# Editing a minibinder against a GntR domain-containing protein

The target is a GntR domain-containing protein from Pseudomonadota.

Target sequence: MNYDSLRNYFLAAPLIYVATTKLAAAHATQAEIDGLKRVQERFRAAVEGGSVDERVLQNDEFHLAIGKMAHNPYLLPSLCRLLIDHARLGKTFYQPRDERMDAELAEAMQQHEDIIDAIQRRDAEAAGEIVRAHVYLARRNMASYVAPDGVDVPIDF

Starting binder sequence: SPSPELKRLAKELKAIMKEAEKTGATAEEVKKAIVEFIEKNPGSKDAMRLVFAAGFKLMEKGVDFVELLEEHAKGDAAEYVKKGIKRFKEMLQ

Backbone model:
Amino acid sequence: MNYDSLRNYFLAAPLIYVATTKLAAAHATQAEIDGLKRVQERFRAAVEGGSVDERVLQNDEFHLAIGKMAHNPYLLPSLCRLLIDHARLGKTFYQPRDERMDAELAEAMQQHEDIIDAIQRRDAEAAGEIVRAHVYLARRNMASYVAPDGVDVPIDF
Amino acid sequence: SPSPELKRLAKELKAIMKEAEKTGATAEEVKKAIVEFIEKNPGSKDAMRLVFAAGFKLMEKGVDFVELLEEHAKGDAAEYVKKGIKRFKEMLQ
């Protein structure tokens, strides 16, 4: 990917992730929600002891499961297209680096749990806001990675 | 812990970004403000570090932060910028 495709990814990703996650909260079956919880268990295991590739895979499976729970065939292809680049960017995000980056990874893990809880409660607005924050956490993390030697000041642009 | 200079620069850059959002600043207006920030601090690694940290937000606003850093960073900050651009390009591959 290049500069323009990365820009377009971050402009589009919140729109698609919010739409699919809100619809999942409204339309998911309990069986689908239980399935999402099992995907999250695999993601947790990958974060705690798995490879970067396993973390990337299980994160993609998490968001894909939510996309299927939206039950909208017009949104799912767009989500799948974004997940290709999400996986590419995830190789950077899921690498163990330092204590600050580990804290951001733990924040992302907690956001997955909070998304599941919002979907279980059928709270579409909460689900949408949590996943929006999740996309912006990834954006902030990658910006901090690009800066050599990192950034020691809490920056939220 | 962060140096007083890094904290001062971070506060200044945050103010620029918040004002741009509040006023609905155009890409050209944001670019000018960031160029002024860089040019006031052309040898400062900390200033360049902060522009990188804001970089994806700048990119969404239509500002090519890579181009601005390459054009305006001087001395040791230019070497720092070169390393950051290399990391940015590697991330995209």

All structures and binding outcomes here are computational predictions, and none has been measured.

## Phenylalanine in place of Gly84

Is predicted binding lost with phenylalanine in place of the binder's Gly84?

Yes, predicted binding declines. Glycine, in helix 5, only grazes the target's Val146 and Pro148, whereas the new ring rests against target Val146 and Ala147. Binder Tyr80 gains a hydrogen bond to target Asp149, but binder Phe52 loses target Ala147, and binder Arg49 loses its hydrogen bond to the backbone of target Gly150. The ring may displace neighbors that already fit. The starting design remains the incumbent, the best design so far.

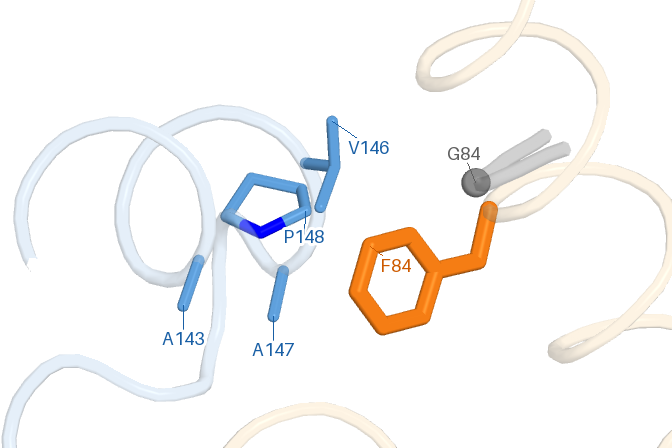
Phenylalanine in place of Gly84, with the old side chain in gray, the new one in orange, and target Ala143, Val146, Ala147 and Pro148 in blue. Here and below, any dashes link polar atoms that lie close in one sampled model; the text counts only contacts that most of the models share.

## Alanine in place of Met59

Is alanine in place of the binder's Met59 expected to increase affinity?

No, a decrease is expected, and the incumbent stays. This helix 3 methionine lies against the target's Tyr3, Leu6 and Arg7, and its backbone hydrogen-bonds to that arginine. The variant cannot be placed reliably on the target, so its contacts are unknown, but a methyl group is probably too small to fill the same space.

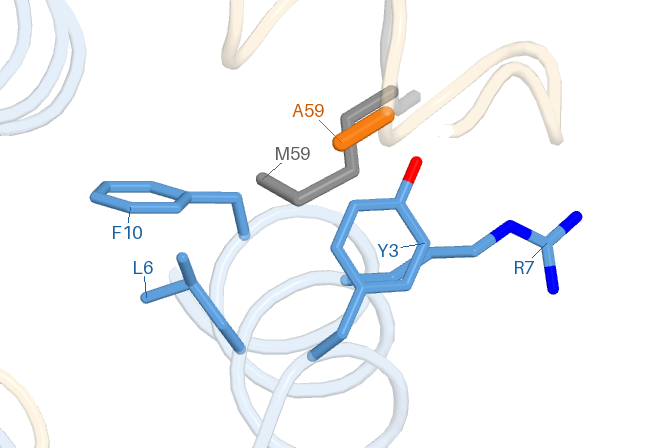
Alanine in place of Met59, with target Tyr3, Leu6, Arg7 and Phe10.

## Leucine in place of Pro2, aspartate in place of Lys57

Is a binder with leucine in place of Pro2 and aspartate in place of Lys57 an upgrade?

No, it is predicted to be more of a sidegrade. In helix 3, aspartate turns a like-charge encounter with target Arg139 into a salt bridge and keeps contact with target Phe157. In the binder's opening loop, proline sits against target Asp152 and Val153, while leucine only brushes Asp152 and Pro154. A gain and a loss may cancel, though neither edit is tested alone. Neither is kept.

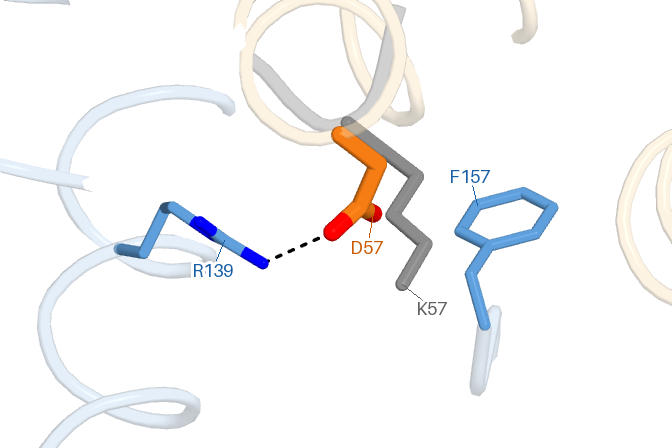
Aspartate in place of Lys57, with target Arg139 and Phe157.

## Tryptophan in place of Met59

Is modelled binding lost with tryptophan in place of the binder's Met59?

Yes, modelled binding declines, so methionine stays. No dependable arrangement emerges to show what becomes of the contacts with target Tyr3, Leu6 and Arg7. Tryptophan is largely hydrophobic too, but its broad, rigid rings may not fit where a flexible chain does.

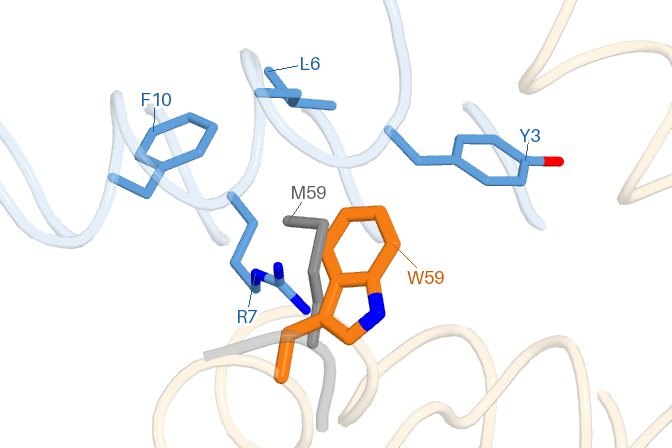
Tryptophan in place of Met59, beside target Tyr3, Leu6, Arg7 and Phe10.

## Valine in place of Arg87

Is valine in place of the binder's Arg87 expected to raise affinity?

No, a decrease is expected. From helix 5, arginine hydrogen-bonds to the backbone of target Tyr145 and lies along target Val146 and Pro148. Valine touches only Tyr145. It is short and its side chain cannot donate a hydrogen bond, which plausibly accounts for the decline. The incumbent stands.

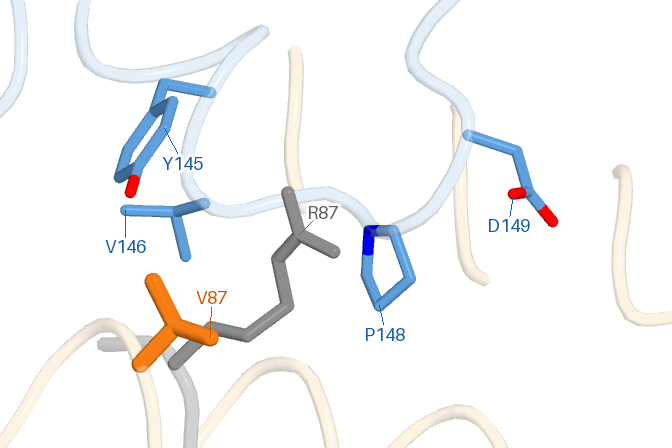
Valine in place of Arg87, with target Tyr145, Val146, Pro148 and Asp149.

## Lysine in place of Met59

Is lysine in place of the binder's Met59 an upgrade?

No, it is a large predicted downgrade and is dropped. Lysine is long and flexible like methionine, but brings a positive charge to a site beside target Leu6 and Arg7. Burying that charge near an arginine could be costly, although the variant's placement is too uncertain to confirm this.

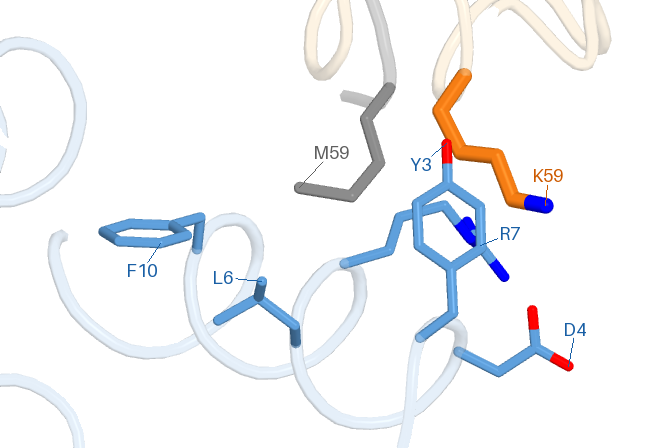
Lysine in place of Met59, with target Tyr3, Asp4, Leu6, Arg7 and Phe10.

## Glutamate in place of Met59

Is predicted binding lost with glutamate in place of the binder's Met59?

Yes, predicted binding falls sharply, and the incumbent is unchanged. Glutamate could in principle pair with target Arg7, but again there is no trustworthy structure to inspect. With smaller, bulkier, positive and negative replacements all faring worse, the patch around target Tyr3 and Leu6 appears to prefer an uncharged chain of methionine's size.

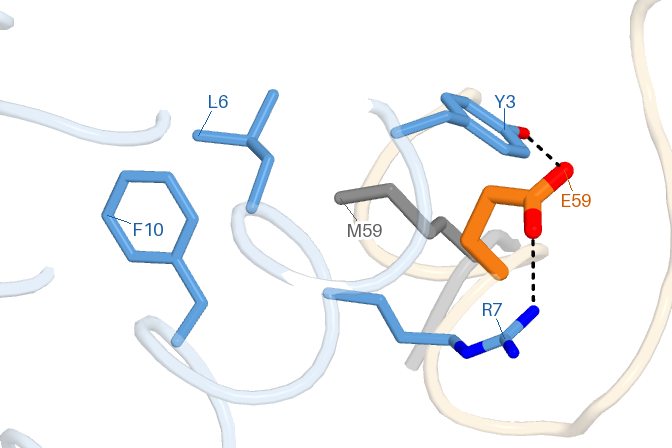
Glutamate in place of Met59, near target Tyr3, Leu6, Arg7 and Phe10.

## Methionine in place of Leu6

Is methionine in place of the binder's own Leu6 expected to increase affinity?

No, little change is expected. Either side chain reaches from helix 1 to target Val153, so one hydrophobic residue seems to stand in for the other. Elsewhere, binder Met91 picks up target Thr92, while binder Lys14 loses target Ile155. The edit is not carried forward.

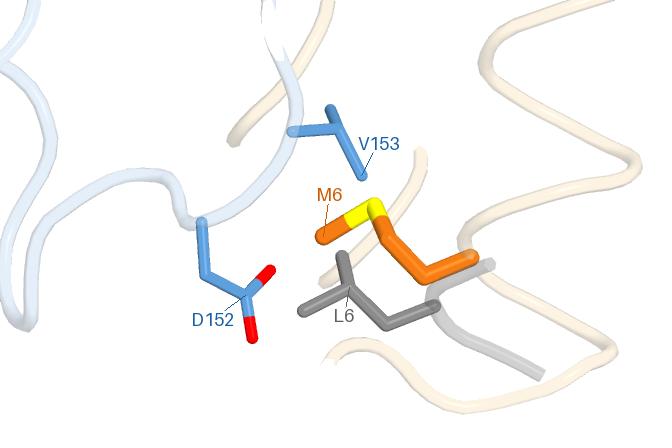
Methionine in place of binder Leu6, with target Asp152 and Val153.

## Leucine in place of Ala53, lysine in place of Glu90

Is a binder with leucine in place of Ala53 and lysine in place of Glu90 an upgrade?

Yes, an upgrade is predicted. Alanine in helix 3 only skims target Ala143, Val151 and Phe157, whereas leucine settles against Ala147, Val151 and Phe157. In helix 5, glutamate has no consistent partner, and lysine just reaches target Tyr145. Binder Lys83 also gains a salt bridge with target Asp149, and binder Lys57 no longer holds its charge close to target Arg139.

Filling a hydrophobic gap with leucine is a plausible explanation, but this variant cannot separate the edits. Both enter the new incumbent.

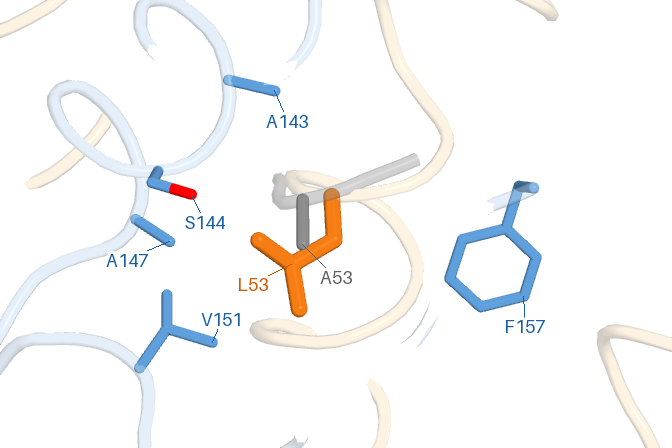
Leucine in place of Ala53, with target Ala143, Ser144, Ala147, Val151 and Phe157.

## Glutamine in place of Lys57

Is modelled binding lost with glutamine in place of the binder's Lys57?

No, modelled binding improves, and this variant becomes the incumbent. Both residues touch target Phe157 and hydrogen-bond to its backbone, but glutamine also rests against target Arg139. A neutral amide can presumably approach that arginine without the repulsion lysine would meet. Binder Met17 also gains contact with target Phe157, and binder Arg49 with target Val151, while binder Val66 loses target Tyr3.

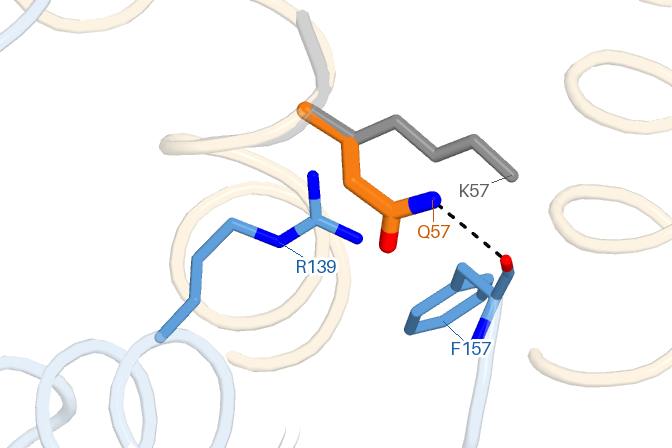
Glutamine in place of Lys57, beside target Arg139 and Phe157.

## Glutamate in place of Lys14

Is glutamate in place of the binder's Lys14 expected to raise affinity?

No, it is expected to stay about the same. Lysine in helix 1 touches target Phe157. Glutamate instead meets target Ile155 and Asp156 and hydrogen-bonds to the aspartate's backbone. This brings negative charges together, which may offset the new bond, as may the loss of contact between binder Phe56 and target Val146. The incumbent keeps lysine.

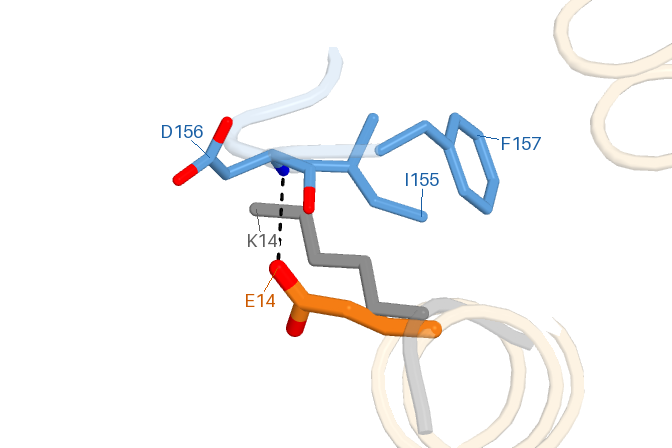
Glutamate in place of Lys14, with target Ile155, Asp156 and Phe157.

## Valine in place of Pro2, leucine in place of Phe56

Is a binder with valine in place of Pro2 and leucine in place of Phe56 an upgrade?

No, a large downgrade is predicted. The phenylalanine in helix 3 nestles among target Leu6, Phe10, Arg139, Met142, Ala143 and Val146, and leucine retains only Arg139 and Met142. In the opening loop, valine gives up proline's contact with target Val153 and finds no lasting replacement. Losing the ring seems the likelier cause, but the edits are not tested separately. Both are discarded.

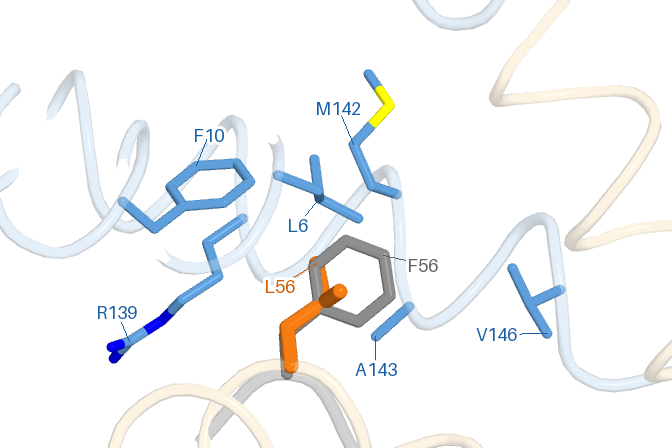
Leucine in place of Phe56, with target Leu6, Phe10, Arg139, Met142, Ala143 and Val146.

## Valine in place of Leu53

Is predicted binding lost with valine in place of the binder's Leu53?

Yes, predicted binding declines, and leucine stays. In the incumbent, leucine spans target Ser144, Ala147, Val151 and Phe157, while the shorter valine reaches only Phe157. Binder Phe56 also loses target Val146. This single edit suggests that leucine's reach matters, though valine's lower helix propensity could contribute.

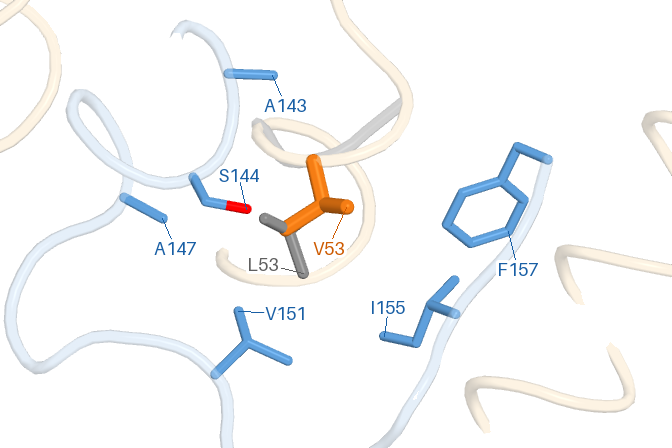
Valine in place of Leu53, with target residues including Ser144, Ala147, Val151 and Phe157.

## Leucine in place of Met91

Is leucine in place of the binder's Met91 expected to increase affinity?

Yes, an increase is expected, making this the new incumbent. Near the end of helix 5, methionine touches target Thr92, Met142, Tyr145 and Val146. Leucine keeps Thr92 and Tyr145 and trades the others for target Leu89. Its branched shape may suit this patch better, and it has less flexibility to lose on binding, but the contacts alone do not settle the reason.

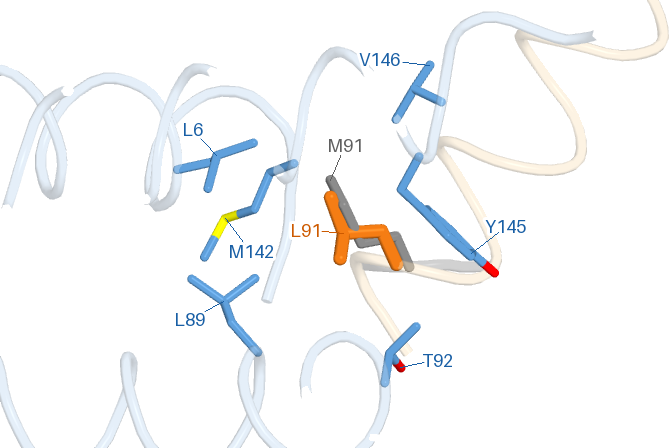
Leucine in place of Met91, with target residues including Leu89, Thr92, Met142 and Tyr145.

## Phenylalanine in place of Lys83

Is phenylalanine in place of the binder's Lys83 an upgrade?

No, it is a predicted downgrade and is not kept. Lysine in helix 5 lies against target Pro148, while the ring finds no stable partner. Binder Arg87 loses its contact with that proline as well. A flexible chain may follow this target loop more easily than a rigid ring.

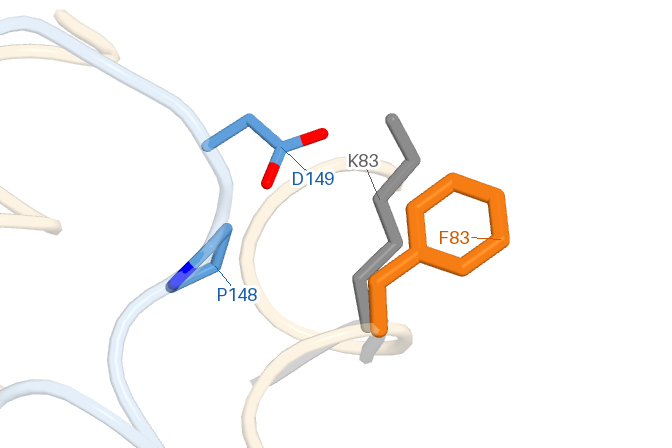
Phenylalanine in place of Lys83, with target Pro148 and Asp149.

## Phenylalanine in place of Arg87

Is modelled binding lost with phenylalanine in place of the binder's Arg87?

Yes, modelled binding drops steeply, and the incumbent stands. The ring still meets target Val146 and Pro148, but loses both the packing against target Tyr145 and the hydrogen bond to its backbone. Binder Phe56 also loses target Val146. Valine and phenylalanine retain different contacts here, yet both lack the hydrogen bond, which suggests that it matters.

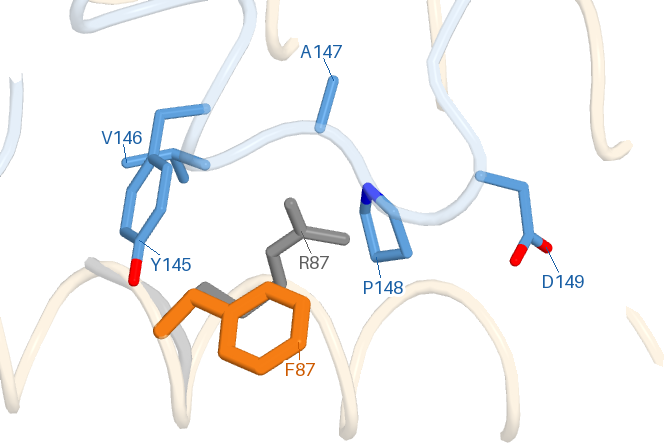
Phenylalanine in place of Arg87, with target Tyr145, Val146, Ala147, Pro148 and Asp149.

## The resulting design

The best design overall carries leucine in place of Ala53, glutamine in place of Lys57, lysine in place of Glu90 and leucine in place of Met91. It is predicted to bind far better than the starting design, and its interface is modelled with confidence.

Final binder sequence: SPSPELKRLAKELKAIMKEAEKTGATAEEVKKAIVEFIEKNPGSKDAMRLVFLAGFQLMEKGVDFVELLEEHAKGDAAEYVKKGIKRFKKLLQ

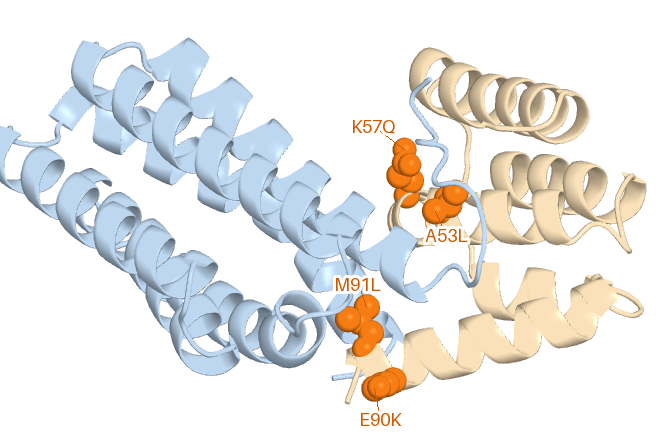
The whole final complex, with the target in pale blue, the binder in pale orange and the side chains that differ from the start as orange spheres.

## What does this target want from a binder?

The predictions favor a closely fitted, largely hydrophobic face on binder helices 3 and 5. On helix 3, that means methionine at 59 against target Tyr3, Leu6 and Arg7, leucine's reach at 53, and probably an aromatic ring at 56. Beside target Arg139, neutral glutamine is favored over lysine at binder position 57, while binder Glu60, never edited, supplies a salt bridge.

On helix 5, they favor arginine at 87 for its hydrogen bond to the backbone of target Tyr145, lysine at 83 along target Pro148, and leucine at 91 against target Leu89, Thr92 and Tyr145. The contribution of binder Lys90 is unresolved, and the edits tried at binder positions 6 and 14 make little predicted difference.

The predictions argue most strongly against a charge at binder position 59, phenylalanine at 87, and leucine at 56 paired with valine at 2. They also disfavor shorter side chains at 53, 59 and 87, and bulky rings at 59, 83 and 84. Added hydrophobic bulk seems to help only where the target leaves room for it.